Q: The target is an ester cyclase from Streptomyces, possibly just one domain of it.

Target sequence: MSKDPKAVVNRLIDDVINAHRPDLAHEVLHPNLQLRRMGMQRSAQYLGSLHDSSRDGLNEQGAPPADPIEGFKAVYALLLSAFPDLRNNVVGPQVVADDLVITHVTFSGTHESEFLGVAPTHRKVEFDEVLYQKVTDGKVSEVWAVGDELGFLQQLGVLANPEN

Starting minibinder: GRRYTLEEILKSEDAEYLLNHALVYAGLDIEDEAVKKKLSSKEVMDKFINIYNEYESLYEKYKKKKRKKQ

Co-folded model of the target and the binder:
Amino acid sequence: MSKDPKAVVNRLIDDVINAHRPDLAHEVLHPNLQLRRMGMQRSAQYLGSLHDSSRDGLNEQGAPPADPIEGFKAVYALLLSAFPDLRNNVVGPQVVADDLVITHVTFSGTHESEFLGVAPTHRKVEFDEVLYQKVTDGKVSEVWAVGDELGFLQQLGVLANPEN
Amino acid sequence: GRRYTLEEILKSEDAEYLLNHALVYAGLDIEDEAVKKKLSSKEVMDKFINIYNEYESLYEKYKKKKRKKQ
């Protein structure tokens, strides 16, 4: 059960992210979590600037940032504030290879408060992410995530949607 | 969305976001290949990391070009 990588990843999706329960993150995220995110660069910088100055390696007290799980919870709280109905929707079957789970999701949500300097548009957004996640000791320990920030920003009206 | 060529991406004022868009499709292609060819975890991660590093390198070149333009 707890050693099944797919089940662990799905507990993160279902019981933490989609249930809006970041307080449960420690049950599914490894304390040594390593997160690499590509494709959400502007969003990550924005959220980092609102949360603390961790991009410089130091918080406002001049100390290293909080542990990665507390970082996840803080960023998640900001996302949930902007998109109170957010979901990660699994698309198609997940691929399991040893301790690795590959998941294609869409992030969906309705833009209800300021995000990226953009006043609430009240538009529903939906964009693709692909997550490559390793499971260690029954918890997600490494994440490589790629998100379609182009589609996201176009839906928010931050970038034009060219005709082709 | 559609797929973009590297030439289209590198000419764009939005090259950063187009590279990220292209990387999503590359990740989906690797997922599809992993299913079709029953790739091991090592084979999958080697493919993904190689593409990720290639795109990260292109992004850094774009970032330098954009700074000089400013």

A: Every structure and binding outcome here is computed, and none is measured.

Q: What does H21E + I30M do to the starting design?

A: Computed binding drops sharply, and no reliable complex is predicted. Binder His21 hydrogen-bonds to target Asp148 and rests against Leu150, while binder Ile30 only grazes target Tyr132. Glutamate beside Asp148 could bring charge repulsion, though the two replacements are not separated.

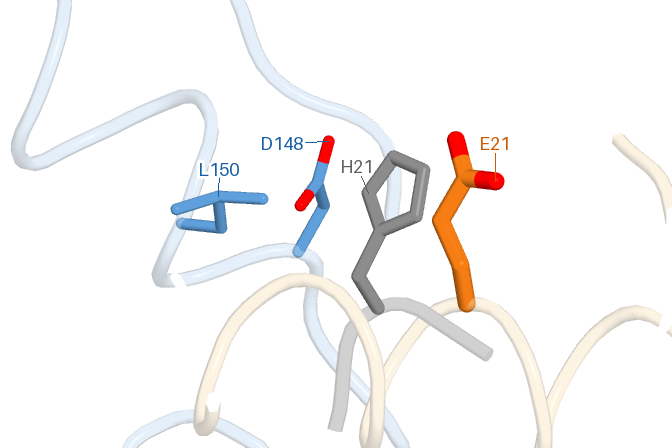
H21E overlaid on the starting pose near target Asp148 and Leu150, with the old side chain gray, the new one orange and target residues blue. Each close-up shows one of several predicted models, with close polar atoms joined by dashes; the discussion ignores those that don't recur across predictions.

Q: How does F48L fare?

A: Computed binding goes far down, leaving the pose uncertain. Phe48, on the binder's third helix, lies against target Tyr132, Trp144 and Val146. Leucine is also hydrophobic, so this patch probably needs the ring's size or flat shape.

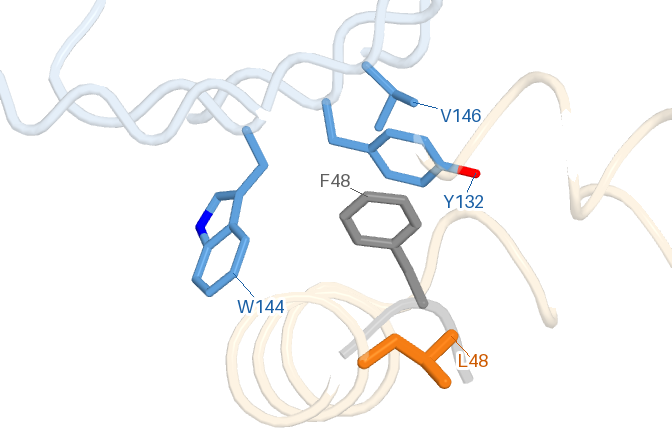
F48L overlaid on the starting pose, with target Tyr132, Trp144 and Val146.

Q: And S40M + M45K?

A: Computed binding falls steeply, with no dependable pose. Binder Ser40, in a loop, just brushes target Ala97, but binder Met45 nestles against target Leu100, Tyr132 and Trp144. Burying lysine's charge there is the likelier problem.

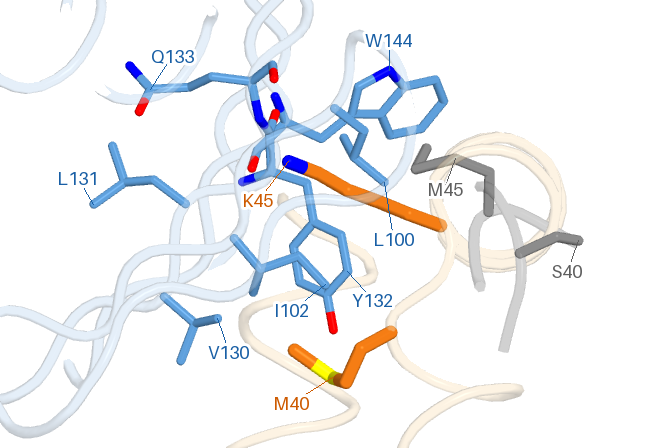
M45K and S40M overlaid on the starting pose, with target Leu100, Tyr132 and Trp144.

Q: What about Y4Q + N20I + L23F?

A: There is a large fall in computed binding, and the binder's placement becomes unclear. Its Tyr4 hardly reaches target Leu150, its Asn20 hydrogen-bonds to the target's Gly39 backbone, and its Leu23 meets target Met38 and Val146. Isoleucine's side chain cannot hydrogen-bond, and phenylalanine may crowd its site.

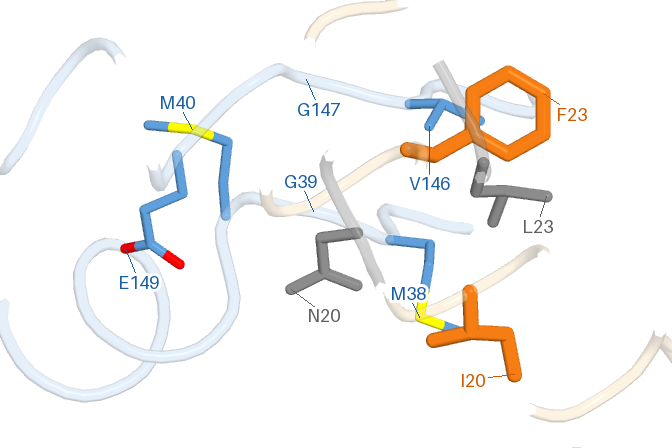
N20I and L23F overlaid on the starting pose, with target Met38, Gly39 and Val146.

Q: What happens with L28N + I49P?

A: Computed binding goes down heavily, without a trustworthy pose. Binder Leu28 covers target His104 and Val130, a surface that polar asparagine may suit poorly. Binder Ile49 only skims target Trp144, but proline could distort the third helix. Either might be responsible.

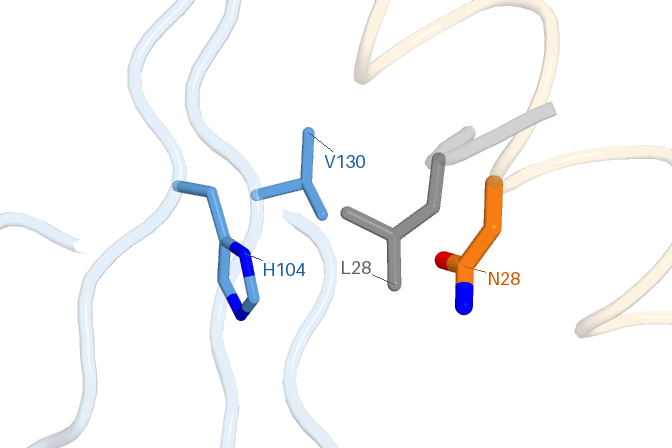
L28N overlaid on the starting pose, with target His104 and Val130.

Q: How about L23R?

A: Down goes computed binding, by a wide margin, and no clear pose emerges. Leu23, on the binder's second helix, sits against target Met38 and Val146. These nonpolar partners presumably cannot accommodate a long, charged arginine.

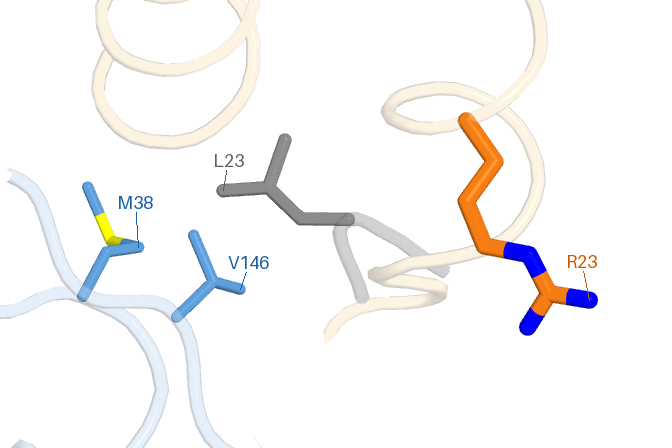
L23R overlaid on the starting pose, with target Met38 and Val146.

Q: What comes of I30Y + M45Y?

A: Computed binding plunges, and the complex is uncertain. Binder Ile30 is peripheral, whereas binder Met45 fits among target Leu100, Tyr132 and Trp144. A rigid ring may fit worse than flexible methionine, though Tyr30 could also contribute.

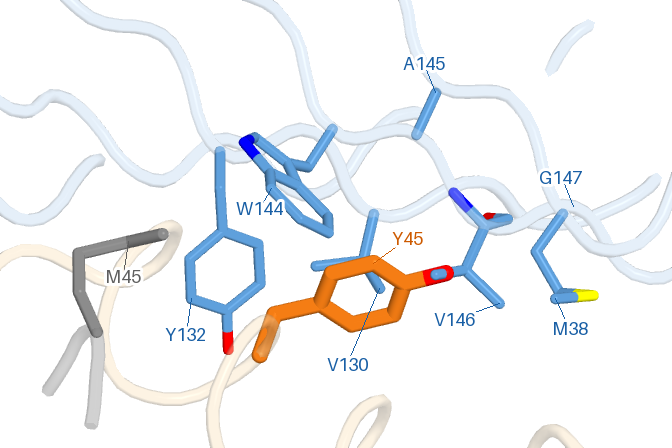
M45Y overlaid on the starting pose, with target Tyr132, Trp144 and Val146.

Q: And R2K + H21R + Y52V?

A: Computed binding is much lower, with no reliable placement. Binder Arg2 has no lasting contact, but the variant also changes His21, the partner of target Asp148, and shrinks Tyr52, which leans on target Met38 and Trp144. Arginine's attraction to aspartate, if it contributes anything, is not enough here.

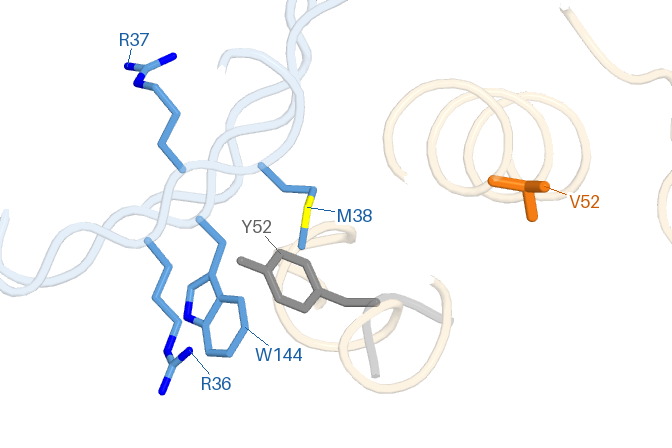
Y52V overlaid on the starting pose, with target Met38 and Trp144.

Q: What does D14H + E31D + E56R give?

A: A steep decline in computed binding, and no dependable complex. Binder Asp14 has no consistent partner and Glu56 scarcely meets target Met38. Binder Glu31 lies along target Val95 and Ile102, where shorter aspartate might bring its charge too close. No one replacement can be blamed.

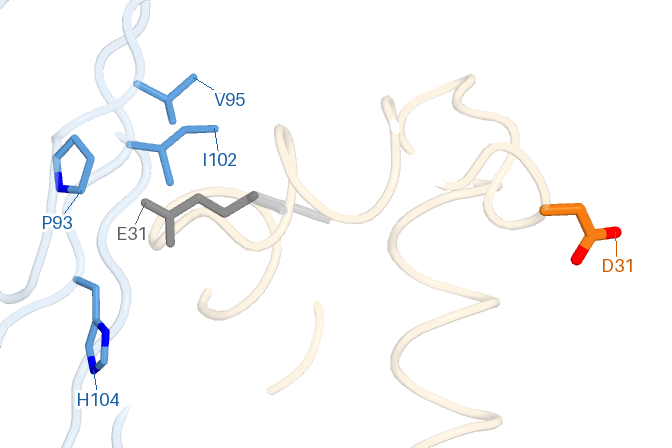
E31D overlaid on the starting pose, with target Val95 and Ile102.

Q: What about Y52V alone?

A: Computed binding goes down, and the pose is uncertain. Valine probably covers less of target Met38 and Trp144 than the binder's tyrosine does, which matters in the starting design. The earlier triple variant falls further, suggesting its other replacements add a cost.

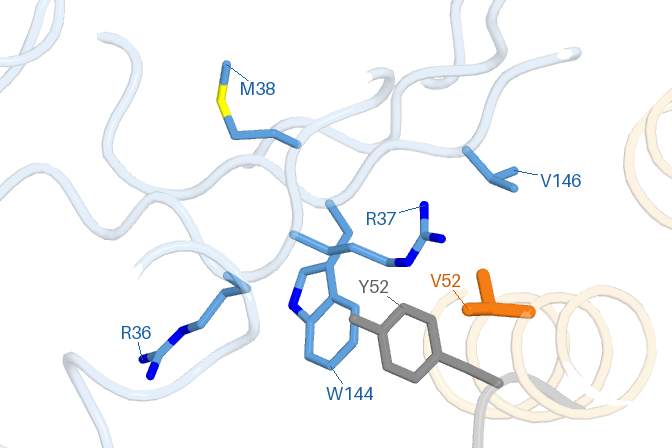
Y52V with target Met38, Trp144 and Val146.

Q: How does Y17W do?

A: Computed binding goes up, making this variant the current lead. Like the tyrosine, binder Trp17 lies against target Arg42, Glu149, Leu150, Leu153 and Leu159, while binder Asn20 loses its hydrogen bond to target Gly39. These contacts do not explain the gain.

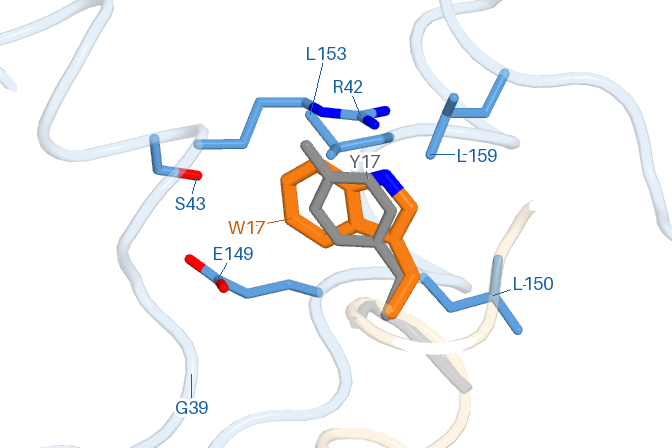
Y17W with target Arg42, Glu149, Leu150, Leu153 and Leu159.

Q: What does I49Y do to that lead?

A: Computed binding holds about level, so the lead stays. Binder Ile49 touches target Trp144 in the lead, but the tyrosine finds no stable partner. Other contacts shift both ways: binder Glu56 gains a salt bridge to target Arg42, for instance, while binder Leu23 leaves target Met38.

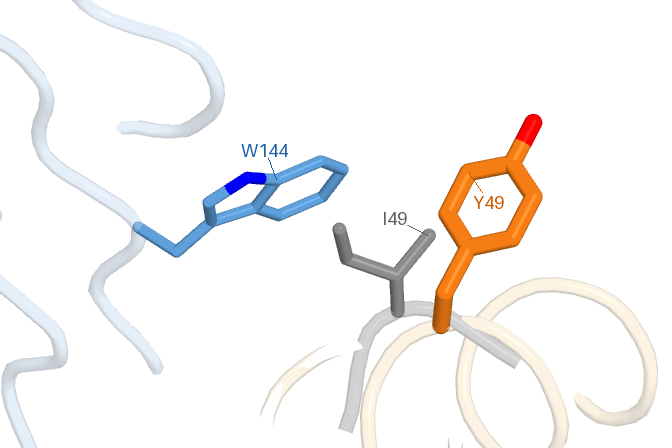
I49Y with target Trp144.

Q: And V35K + I49Y?

A: Computed binding rises, and both replacements join the current lead. Binder Lys35 keeps valine's contact with target Val95. This time binder Tyr49 settles against target Met38 and Trp144 and hydrogen-bonds to the latter, while binder Ser41 gains a hydrogen bond to target Asp98. Since I49Y alone is neutral, Lys35 seems to matter, by itself or together with Tyr49.

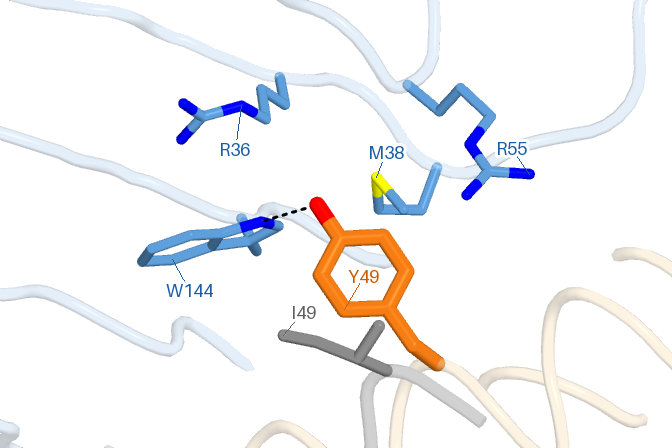
I49Y with target Met38 and Trp144.

Q: What follows from E31A + Y49I + Y52V?

A: Computed binding is essentially unchanged, and the lead stands. Binder Ala31 keeps target Ile102 but loses Val95, and binder Ile49 gives up the hydrogen bond and most contact with target Trp144. Binder Val52 still reaches target Met38, as the tyrosine does. The cost of Y52V evidently depends on its surroundings, and the contacts do not show why these losses are tolerated.

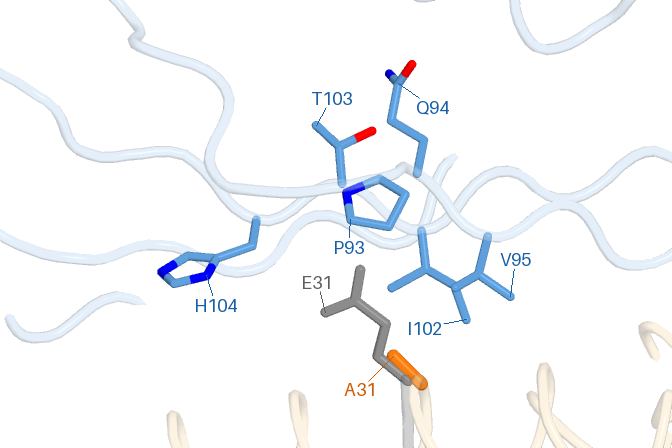
E31A with target Val95 and Ile102.

Q: How does N20M + Y59Q turn out?

A: Computed binding goes down a long way. Binder Asn20 hydrogen-bonds to the target's Gly147 backbone, whereas methionine lies against target Arg42 instead. Binder Gln59 hydrogen-bonds to that arginine, which Tyr59 only grazes, but binder Lys63 comes near its like charge, and binder Glu56 loses a salt bridge to target Arg55. Both the lost bonds and the repulsion may contribute.

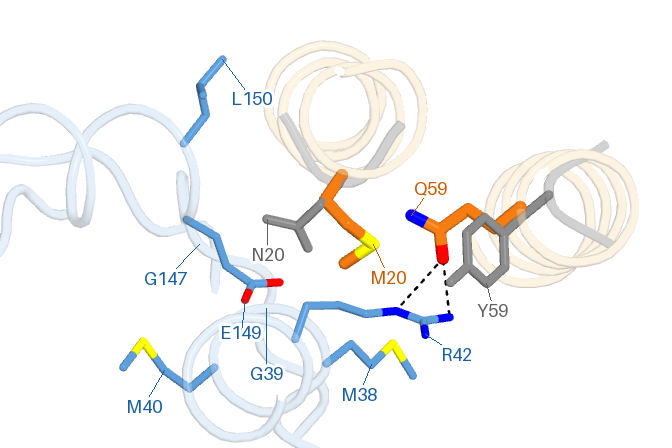
N20M and Y59Q with target Gly39, Arg42 and Gly147.

Q: What about W17Y + E31H + S41Y?

A: Up goes computed binding, and this becomes the current lead. Binder Tyr17 trades target Tyr46 for Glu149. Binder His31 keeps target Val95 and Ile102 and adds a hydrogen bond to the Pro93 backbone, without glutamate's negative charge. Binder Tyr41 loses serine's side-chain bond to target Asp98, keeps the backbone one and reaches target Lys134. This variant alone cannot apportion the gain.

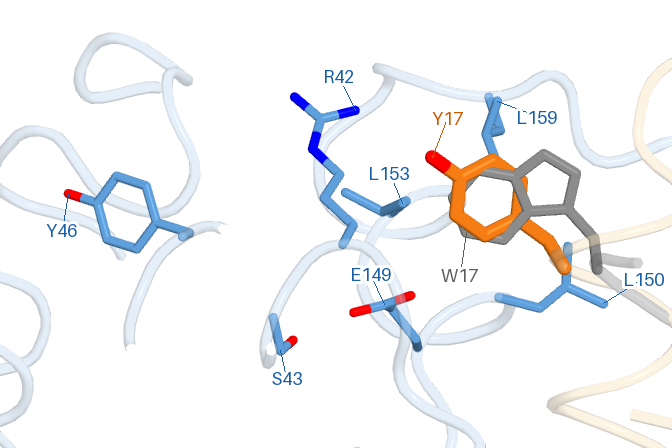
W17Y with target Arg42, Tyr46, Glu149 and Leu150.

Q: What does Y41S do?

A: Computed binding barely moves, and the lead keeps Tyr41. Binder Ser41 gives up target Lys134 but regains its side-chain hydrogen bond to Asp98, and both residues touch target Leu100. The preceding gain therefore probably comes from Tyr17, His31 or both.

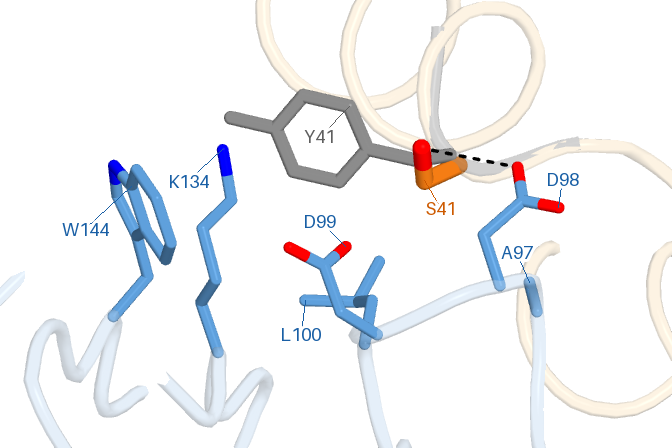
Y41S with target Asp98, Leu100 and Lys134.

Q: And G1T + Y17W?

A: Computed binding falls sharply. Binder Thr1 just brushes target Asp148, where glycine has no steady contact. Binder Trp17 leaves target Glu149 for Ser43 and Tyr46, and binder Asn20 loses hydrogen bonds to the target backbone at Gly39, Glu149 and Leu150. The larger ring may unseat Asn20. Y17W helps the starting design, however, so either context matters or Thr1 is at fault.

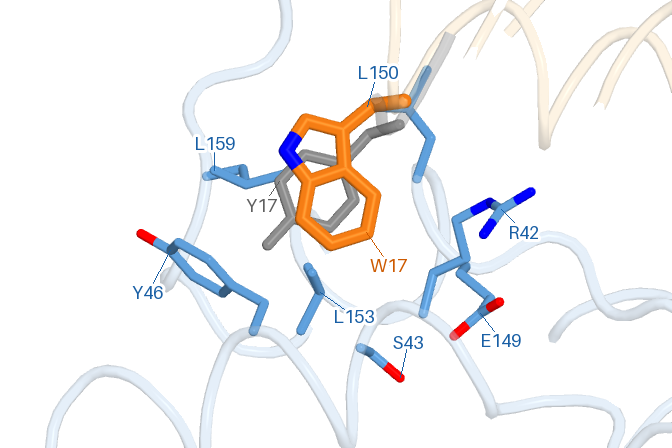
Y17W with target Ser43, Tyr46, Glu149 and Leu150.

Q: What happens with N20I + Y41V + Y49D?

A: A large drop in computed binding comes with an uncertain pose. The lead's Asn20 hydrogen-bonds to the target backbone at Gly39, Gly147, Glu149 and Leu150, which isoleucine's side chain cannot do. Binder Val41 offers less surface to target Leu100 and Lys134, and binder Asp49 puts a charge where tyrosine meets target Met38 and Trp144. Any of these could contribute.

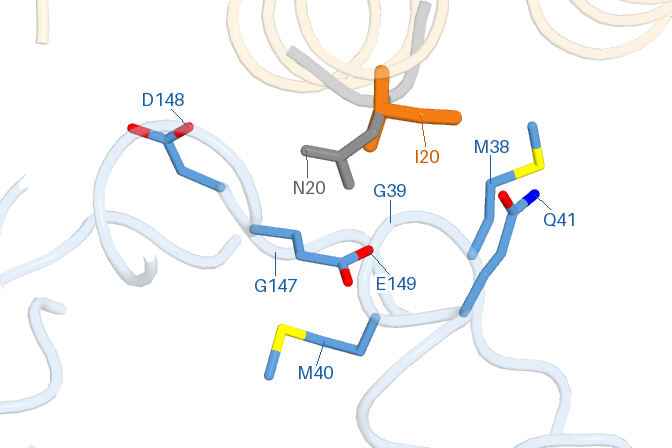
N20I overlaid on the lead's pose, with target Gly39, Gly147 and Glu149.

Q: Which design is best overall?

A: The current lead, which carries E31H + V35K + S41Y + I49Y and has its original Tyr17 back. Its computed binding is far above the start's, and its interface is predicted with confidence.

Final sequence: GRRYTLEEILKSEDAEYLLNHALVYAGLDIHDEAKKKKLSYKEVMDKFYNIYNEYESLYEKYKKKKRKKQ

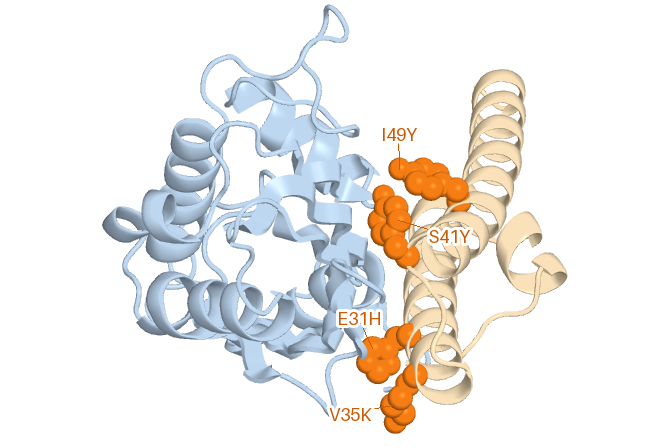
The final complex, with the target pale blue, the binder pale orange and side chains that differ from the start as orange spheres.

Q: What does this target want from a binder?

A: The predictions favor two helices laying nonpolar side chains over target Met38, Leu100, Val130, Tyr132, Trp144 and Val146. Binder Leu23 and Phe48 have the clearest support, since single replacements at each sharply lower computed binding. Leu28 and flexible Met45 also look worth keeping, though they change only in combinations.

Beside that core, the predictions favor binder Asn20 for hydrogen bonds to the target backbone and His21 facing target Asp148. Binder position 17 suits an aromatic ring against target Leu150, Leu153 and Leu159, with tyrosine the safer choice in the final design. Near target Pro93 and Val95, binder His31 and Lys35 accompany predicted gains. Binder position 41 accepts serine or tyrosine, while the value of tyrosine at 49 and 52 depends on context.

The predictions argue against charges in the nonpolar core, shrinking binder Phe48 and making Asn20 hydrophobic. More tentatively, they disfavor an acid facing target Asp148 and proline within the binder's third helix.